The target was a LuxR family transcriptional regulator from Pseudomonas. Its site consisted mainly of exposed strands, which offered backbone hydrogen bonds alongside a patch of hydrophobic side chains.

Target sequence: MPHTLLPHIGRAIASIGSGHFSSLFHTLIDKQLAVDATHLSSLPQPWQSPPASEVPVFNETVTSSRGTLLLSDSIHLYPVQASESFSCKITVFRALPAQAFSPSERRQLSDITPLLFSILEKHVNALQLAMPSSELRKTESLEERFQERLRETGLSLSERETQVCLGLLAGHTALEQAERLMLKVNTVGSYQRRAAIKLGISGRNSLMRWMYASSEGVFSAC

Starting minibinder, 85 residues: SPPPTIELDLKKQEILEVELSYIEPGRYEITLTLRDEDGEEVIITEEAPSEISRNANNGKPVVLVTVTVDDNGKPLTLLFLIELD

Here is the predicted structure of the unmutated complex.
Amino acid sequence: MPHTLLPHIGRAIASIGSGHFSSLFHTLIDKQLAVDATHLSSLPQPWQSPPASEVPVFNETVTSSRGTLLLSDSIHLYPVQASESFSCKITVFRALPAQAFSPSERRQLSDITPLLFSILEKHVNALQLAMPSSELRKTESLEERFQERLRETGLSLSERETQVCLGLLAGHTALEQAERLMLKVNTVGSYQRRAAIKLGISGRNSLMRWMYASSEGVFSAC
Amino acid sequence: SPPPTIELDLKKQEILEVELSYIEPGRYEITLTLRDEDGEEVIITEEAPSEISRNANNGKPVVLVTVTVDDNGKPLTLLFLIELD
């Protein structure tokens, strides 16, 4: 496999902390070993953060194709030495009609795995350092954005309908919401359905899209 | 409980269409449209373990869906990577 990695390593390193990182990191891997998609993620270590509802710090996929891929194989990579602050993961994918990764190809990737995690961990660390602390952070919360969107559209929801939408945005199940609101699960479901009808949504993903859309007239099912 | 098992023979059946439907957070339903050697279309719908991420280039959701099938008595894991609109 004739190729030179040094320019791609340099580009990936130079992109640390930027929005171009994931694509350049994917290209670095793809030049070493043909892959159709790369998934990069990091989670706080379980002893560093509250319960499992914590969202990933970084969770991105780079794919060379649009739409649906049927994958022929994947390789999950894990760092040799775990970071004390977060747990990074790299997964690479190959799509049909390409053959599964050979043992030689798996070894090639394994040989550069320490380099890959060194770069990825620096990127994740740079993203965390660029974030304001929670005490200093001034960002529009999902709740604030939801209320602003209601004002923008002129739609109104009851207090209960608003509460269940906020629970849905927080990732709570209907059962969790029922416990929090001291309601029956079916009652939570009724409020969710009534809110969904009023907003023209079908669930959390469509609610998120509705919150950030400014002129969307027709909603695709998802 | 174990994931549902879909009977599939990739040597005899062609996957025509893959569709993903949202149920609730962390739960997706995959619908496979298959065509066998006789040209008959078969539609299979199952809940499947799934992970969501962000497409780095355009910001759209990408869902990795894992389906375990029985390929002539041998378990086989199929992975679908699906970009949502």
């Amino acid at each position: 496999m004739p190729h030179t990695l040094l320019p791609h390593i340099g580009r990936a390193i130079a992109s640390i902390g930027s929005g171009h990182f994931s694509s350049l990191f994917h290209t670095l891997i793809d030049k070493q070993l043909a892959v159709d998609a790369t998934h990069l993620s990091s989670l706080p270590q379980p002893w560093q953060s509250p319960p499992a509802s914590e969202v990933p710090v970084f969770n991105e996929t780079v794919t060379s194709s649009r739409g649906t891929l049927l994958l022929s194989d994947s390789i999950h990579l894990y760092p040799v030495q775990a970071s004390e602050s977060f747990s990074c993961k790299i997964t690479v994918f190959r799509a049909l009609p390409a053959q599964a990764f050979s043992p030689s190809e798996r070894r090639q990737l394994s040989d550069i795995t320490p380099l890959l995690f060194s770069i990825l961990e620096k990127h994740v660390n740079a993203l965390q350092l660029a974030m304001p602390s929670s005490e200093l952070r001034k960002t529009e919360s999902l709740e604030e954005r939801f209320q602003e969107r209601l004002r923008e559209t002129g739609l109104s929801l009851s207090e209960r309908e608003t509460q269940v939408c906020l629970g849905l945005l927080a990732g709570h199940t209907a059962l969790e919401q029922a416990e929090r609101l001291m309601l029956k699960v079916n009652t939570v479901g009724s409020y969710q359905r009534r809110a969904a009808i009023k907003l023209g949504i079908s669930g959390r993903n469509s609610l998120m899209r509705w919150m950030y859309a400014s002129s969307e007239g027709v909603f695709s099912a998802c | 409980s174990p994931p549902p098992t879909i009977e599939l023979d990739l040597k005899k059946q062609e996957i025509l269409e893959v569709e993903l439907s949202y149920i609730e957070p962390g739960r997706y339903e995959i619908t496979l449209t298959l065509r066998d050697e006789d040209g008959e279309e078969v539609i299979i719908t199952e809940e499947a373990p799934s992970e969501i991420s962000r497409n780095a280039n355009n910001g759209k959701p990408v869902v990795l869906v894992t389906v375990t099938v029985d390929d002539n008595g041998k378990p086989l894991t199929l992975l679908f990577l699906i970009e949502l609109d």

All structures and binding changes were computed, not measured in a laboratory.

At the start, binder strand 3 paired with target N59 to T61, while binder strand 5 paired with target G67 to L71. Each design was made by replacing binder residues in the reference, meaning the best design so far, and was judged against it.

## Design 1

The replacements were S to I at position 53, R to W at position 54 and L to P at position 79; predicted binding deteriorated. Binder I53 lost serine's hydrogen bond to target T61. W54 lay against target H39 and F93, giving up arginine's strand pairing and its salt bridge to target E60. Binder P79 kept its contacts with target L71, so the trouble in this shifted pose probably lay in strand 3.

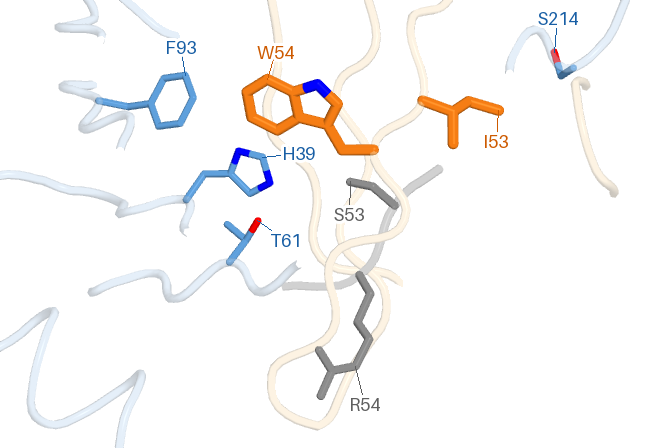
R to W at position 54 and S to I at position 53 near target H39, T61 and F93, with old side chains gray, new ones orange and target residues blue. These views use one predicted model apiece and draw its polar contacts as dashes; the text follows the consensus of the predictions, so the two can differ.

## Design 2

With R to W at position 54 and A to P at position 56, the binder was expected to grip about as tightly as the reference. The pose shifted, and W54 lost the salt bridge but stayed paired with target N59 and T61. Proline, which has no backbone NH, lost alanine's bond to target T61 while resting against target E60 and V62. That packing may have offset the losses.

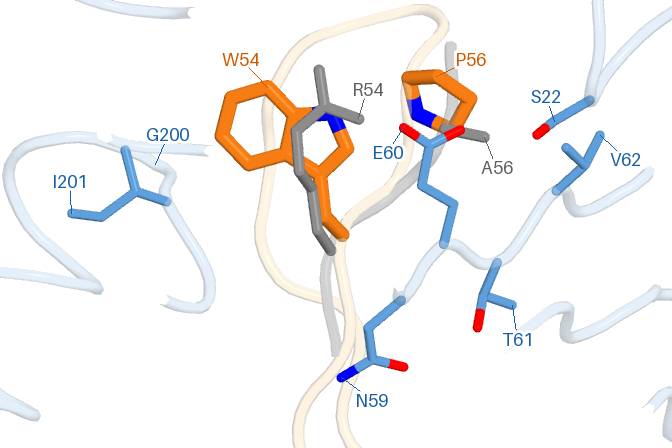
R to W at position 54 and A to P at position 56 beside target N59 to V62.

## Design 3

Together, V to W at position 18, R to E at position 54 and A to L at position 56 were predicted to be highly detrimental to binding. The binder could not be placed reliably, leaving its contacts unknown. One possible cause was repulsion between binder E54 and target E60, where arginine had supplied attraction.

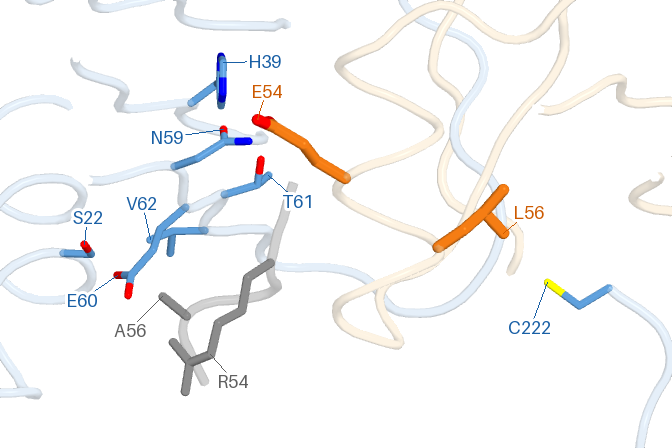
R to E at position 54 and A to L at position 56, overlaid on the reference pose near target N59 to V62.

## Design 4

The variant with R to W at position 54, A to S at position 56 and E to T at position 83 was computed to bind more weakly. It adopted a different pose, in which W54 had no lasting target contact. Binder S56 and T83 added hydrogen bonds to target E60 and G67, respectively, but these apparently did not make up for the strand pairing and salt bridge lost at position 54.

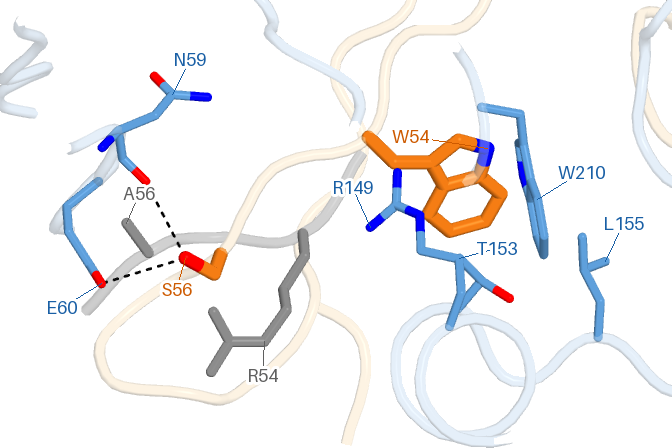
R to W at position 54 and A to S at position 56, with target N59, E60, R149 and W210.

## Design 5

When N to Y at position 55 and A to H at position 56 were applied, predicted binding fell sharply, and no dependable pose emerged. Binder N55 had only grazed target T61 and T63, while A56 had sat against target E60 and bonded to T61. Two bulky rings may have crowded the end of this strand.

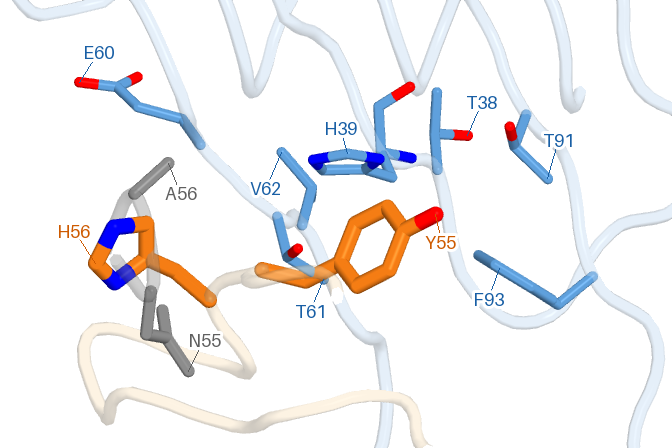
N to Y at position 55 and A to H at position 56, overlaid on the reference pose near target E60, T61 and F93.

## Design 6

This design carried D to N at position 9 and L to K at position 79; predicted binding improved, and it became the reference. Position 9 made no steady target contact before or after. K79 kept leucine's backbone bond and packing with target L71, plausibly because lysine has a long hydrocarbon stem. Binder V18 lost touch with target T68, and the contacts did not explain the gain.

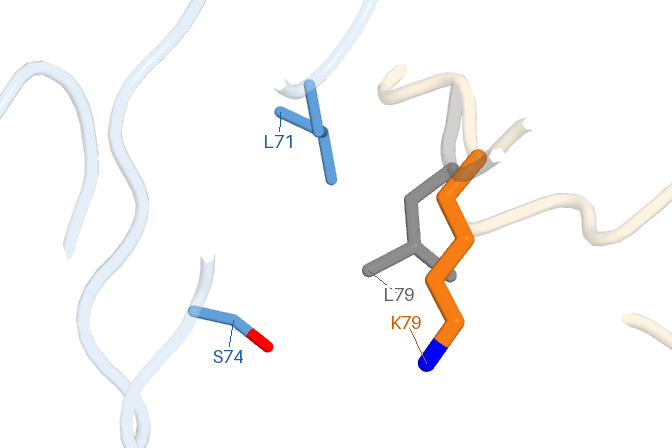
L to K at position 79 beside target L71 and S74.

## Design 7

Once I to E at position 52, R to K at position 54 and E to T at position 83 were made, the expected grip was far looser, with no trustworthy pose. In the reference, binder I52 had bonded through its backbone to target N59, and binder E83 had formed a salt bridge with target R66. Threonine could not supply that charge, although any of the replacements might have been responsible.

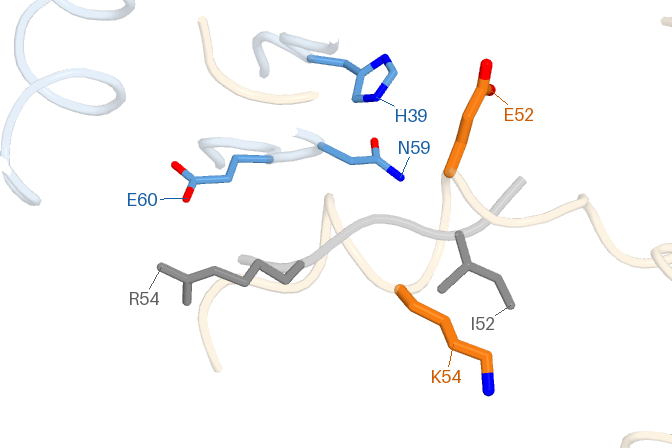
I to E at position 52 and R to K at position 54, overlaid on the reference pose near target H39, N59 and E60.

## Design 8

Combining K to I at position 60, L to K at position 81 and I to A at position 82 was predicted to harm binding severely, and the pose was uncertain. Binder L81 had nestled against target L69 and L71, and binder I82 against target T68. Adding charge and removing bulk there probably outweighed any relief of repulsion between binder K60 and target R66.

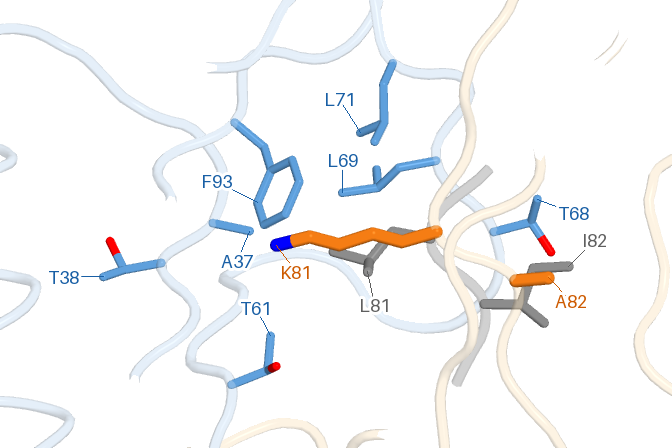
L to K at position 81 and I to A at position 82, overlaid on the reference pose near target T68, L69 and L71.

## Design 9

The design with R to W at position 54 and V to K at position 62 was modelled as binding much more weakly and could not be positioned with confidence. Binder V62 had leaned on target T61. Because W54 had been tolerated in design 2, albeit with a different partner, suspicion fell on putting a long, charged lysine in valine's place.

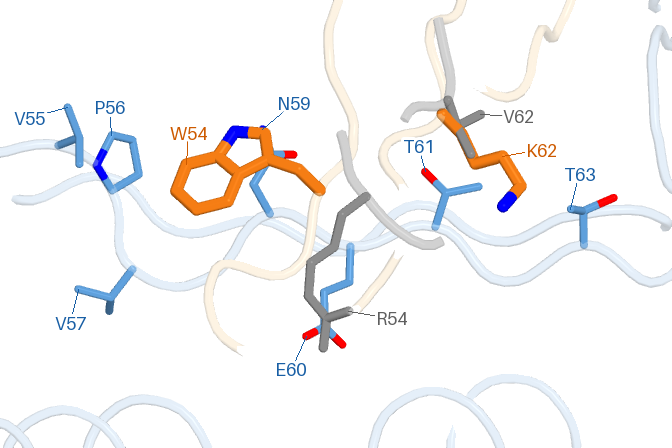
R to W at position 54 and V to K at position 62, overlaid on the reference pose near target N59, E60 and T61.

## Design 10

After L to M at position 8, R to Y at position 54 and A to L at position 56, computed binding dropped steeply, leaving no reliable pose. In the reference, binder L8 had touched target L70, while R54 and A56 both engaged target E60. Losing the salt bridge while enlarging position 56 may have unsettled the pairing, much as in design 3.

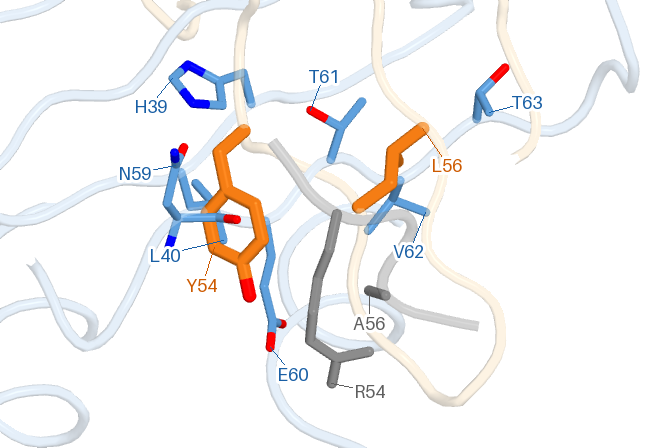
R to Y at position 54 and A to L at position 56, overlaid on the reference pose near target N59 to T63.

## Design 11

The replacements were R to E at position 54, A to G at position 56 and L to K at position 81; predicted binding deteriorated greatly. Without a credible pose, the causes could only be inferred. An acid replaced the partner of target E60, glycine made the binder loop more flexible, and a charge replaced the leucine facing target L69 and L71.

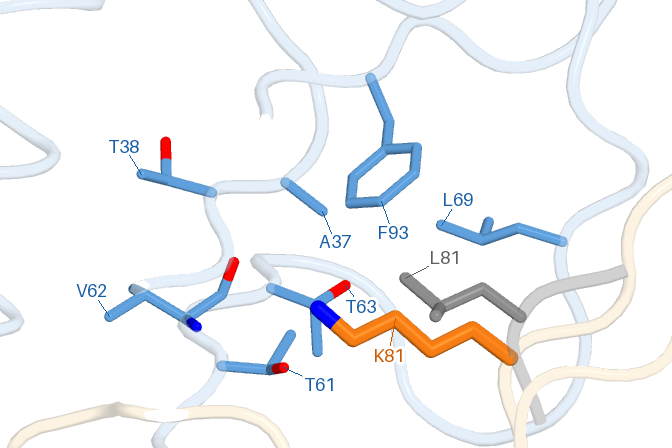
L to K at position 81, overlaid on the reference pose near target A37, L69 and F93.

## Design 12

With E to R at position 7, S to N at position 53 and L to F at position 81, the binder was expected to hold on far more loosely. Position 7 stayed clear of the target. F81 kept leucine's contacts and also reached target A37, T61 and F93, but the pose shifted. Binder N53 bonded to target N59 instead of T61, and binder I52 and R54 lost their backbone bonds to N59. New bonds to target T63 and G67 apparently did not compensate.

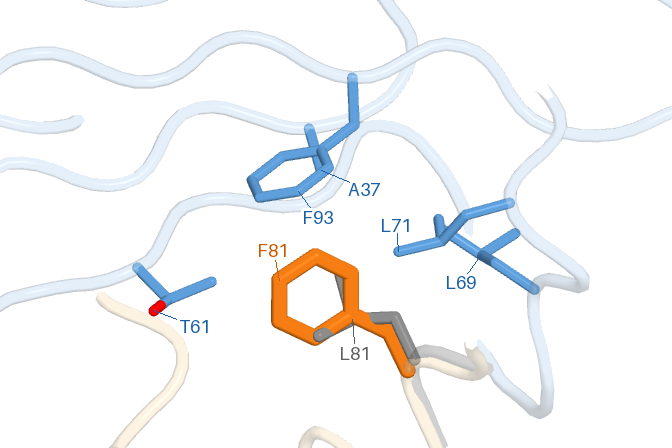
L to F at position 81 among target A37, T61, L69, L71 and F93.

## Design 13

Pairing I to W at position 52 with L to F at position 81 was predicted to be detrimental to binding. W52 kept the backbone bond to target N59. F81 again touched more of the target, but in the shifted pose binder V62 and L64 lost their packing against target T61 and F93. The larger ring may simply have displaced its neighbours.

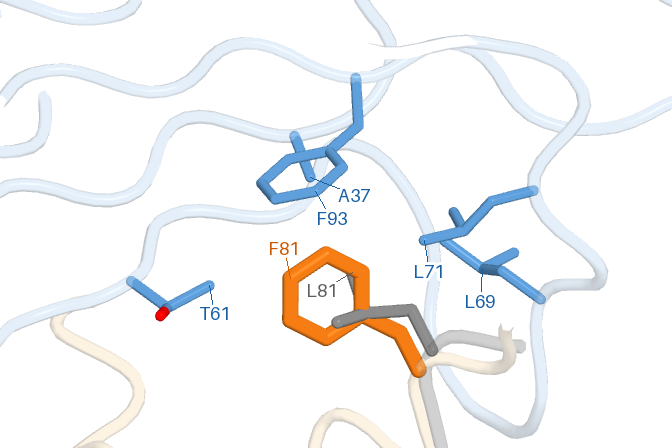
L to F at position 81, shown with target A37, T61, L69, L71 and F93.

## Design 14

The variant with I to A at position 15, S to M at position 53 and V to T at position 62 was computed to bind more weakly. Binder A15 lost a glancing contact with target L70, while binder T62 still met target T61. M53 lay against target H39, N59 and T61 but lacked serine's hydrogen bond. That loss may have outweighed the packing gained on target L96 and T68 as the pose shifted.

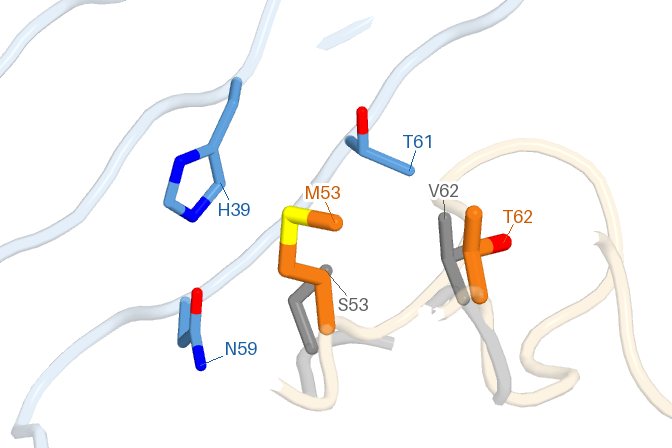
S to M at position 53 and V to T at position 62 near target H39, N59 and T61.

## Design 15

When N to E at position 55 and E to S at position 83 were applied, predicted binding went far down, and the placement became unreliable. Serine could not keep the salt bridge to target R66. Binder E55 may also have brought a poorly accommodated charge near target T61 and T63, which asparagine had only brushed.

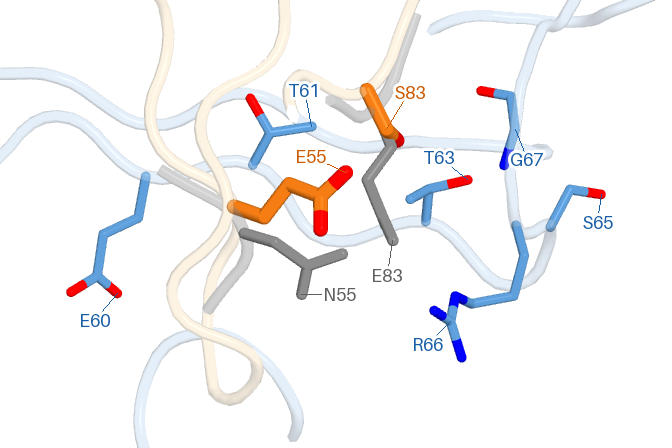
N to E at position 55 and E to S at position 83, overlaid on the reference pose near target T61, T63 and R66.

## Design 16

This design carried T to N at position 5, R to T at position 27 and R to K at position 54; predicted binding improved, and it became the reference. Positions 5 and 27 had no lasting target contact before or after. K54 preserved the pairing with target N59 and T61 and the salt bridge to target E60, and added packing against E60. That fit may have helped, though lysine was not tested alone.

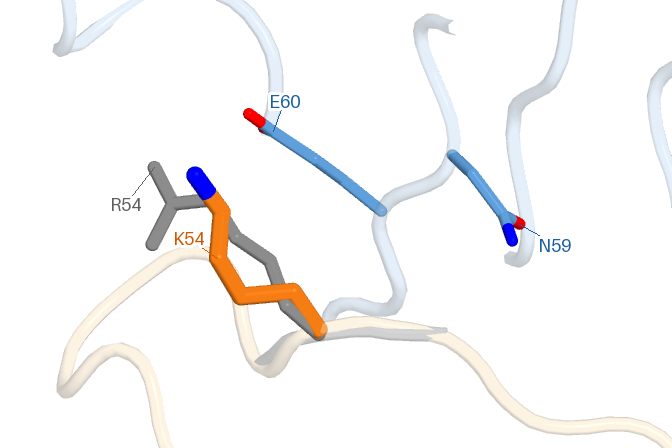
R to K at position 54 beside target N59 and E60.

## Design 17

Once N to H at position 58, K to R at position 60 and E to T at position 83 were made, the expected grip was about the same. Binder positions 58 and 60 stayed off the target, and binder F80 gained contact with target T68. In this reference E83 made only a backbone bond to target G67, which threonine kept, perhaps explaining the tolerance.

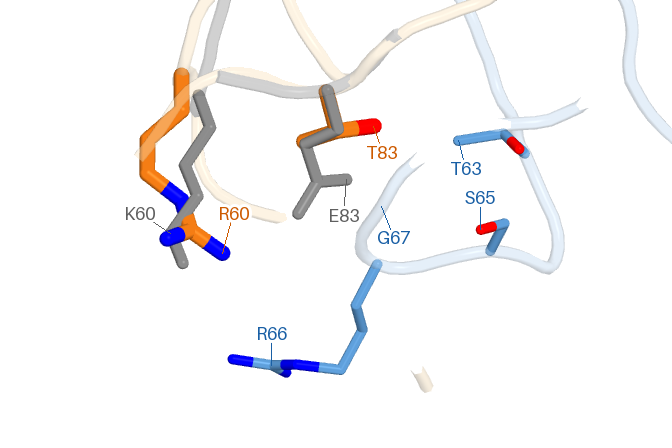
E to T at position 83 and K to R at position 60 near target T63, S65, R66 and G67.

## Design 18

Together, N to H at position 58, K to E at position 74 and E to T at position 83 were predicted to weaken binding. The pose shifted, although T83 kept its bond to target G67 and neither other position made steady contact. Comparison with design 17 pointed tentatively to the charge reversal at position 74, but the contacts offered no explanation.

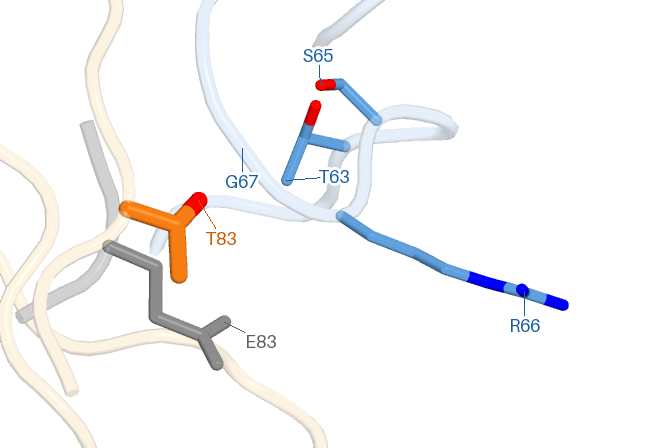
E to T at position 83 near target T63, S65, R66 and G67.

## What the target wanted

The best overall was design 16, predicted to bind far better than the start. It carried T to N at position 5, D to N at position 9, R to T at position 27, R to K at position 54 and L to K at position 79.

Final sequence: SPPPNIELNLKKQEILEVELSYIEPGTYEITLTLRDEDGEEVIITEEAPSEISKNANNGKPVVLVTVTVDDNGKPLTLKFLIELD

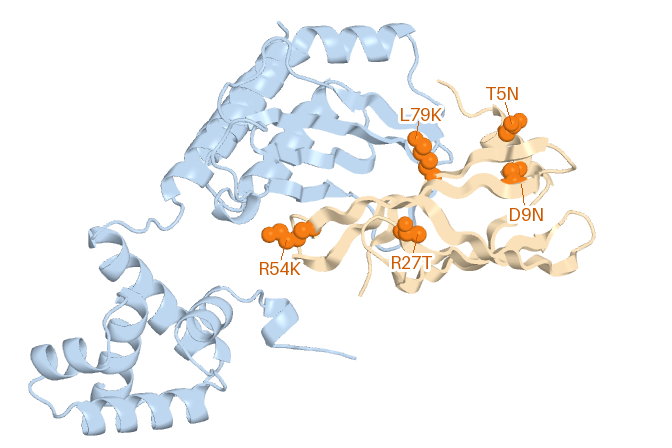
The final complex, with the target pale blue, the binder pale orange and side chains that differ from the start as orange spheres.

The predictions favored a binder that kept both strand pairings intact. Along target N59 to T61, they favored binder I52, a small hydrogen-bonding serine at 53, a positive side chain at 54 for target E60, and a compact residue at 56. The charge was not indispensable, since W54 with P56 was tolerated. Nearby, binder N57 bonded to target S23, and aliphatic V62 and L64 covered target T61 and F93.

Along target G67 to L71, they favored backbone bonds from binder positions 79, 81 and 83, supported by hydrophobic L78, F80, L81 and I82. Lysine suited position 79, and binder I6 added packing against target L70 and L96.

The predictions disfavored designs with larger residues at binder position 53, glutamate at 54, tyrosine or glutamate at 55, leucine or histidine at 56, polar residues at 62, or lysine or phenylalanine at 81. Each came with other replacements, so individual blame remained an inference. Extra side-chain contacts did not rescue predicted binding when the strand pairing at position 54 was lost.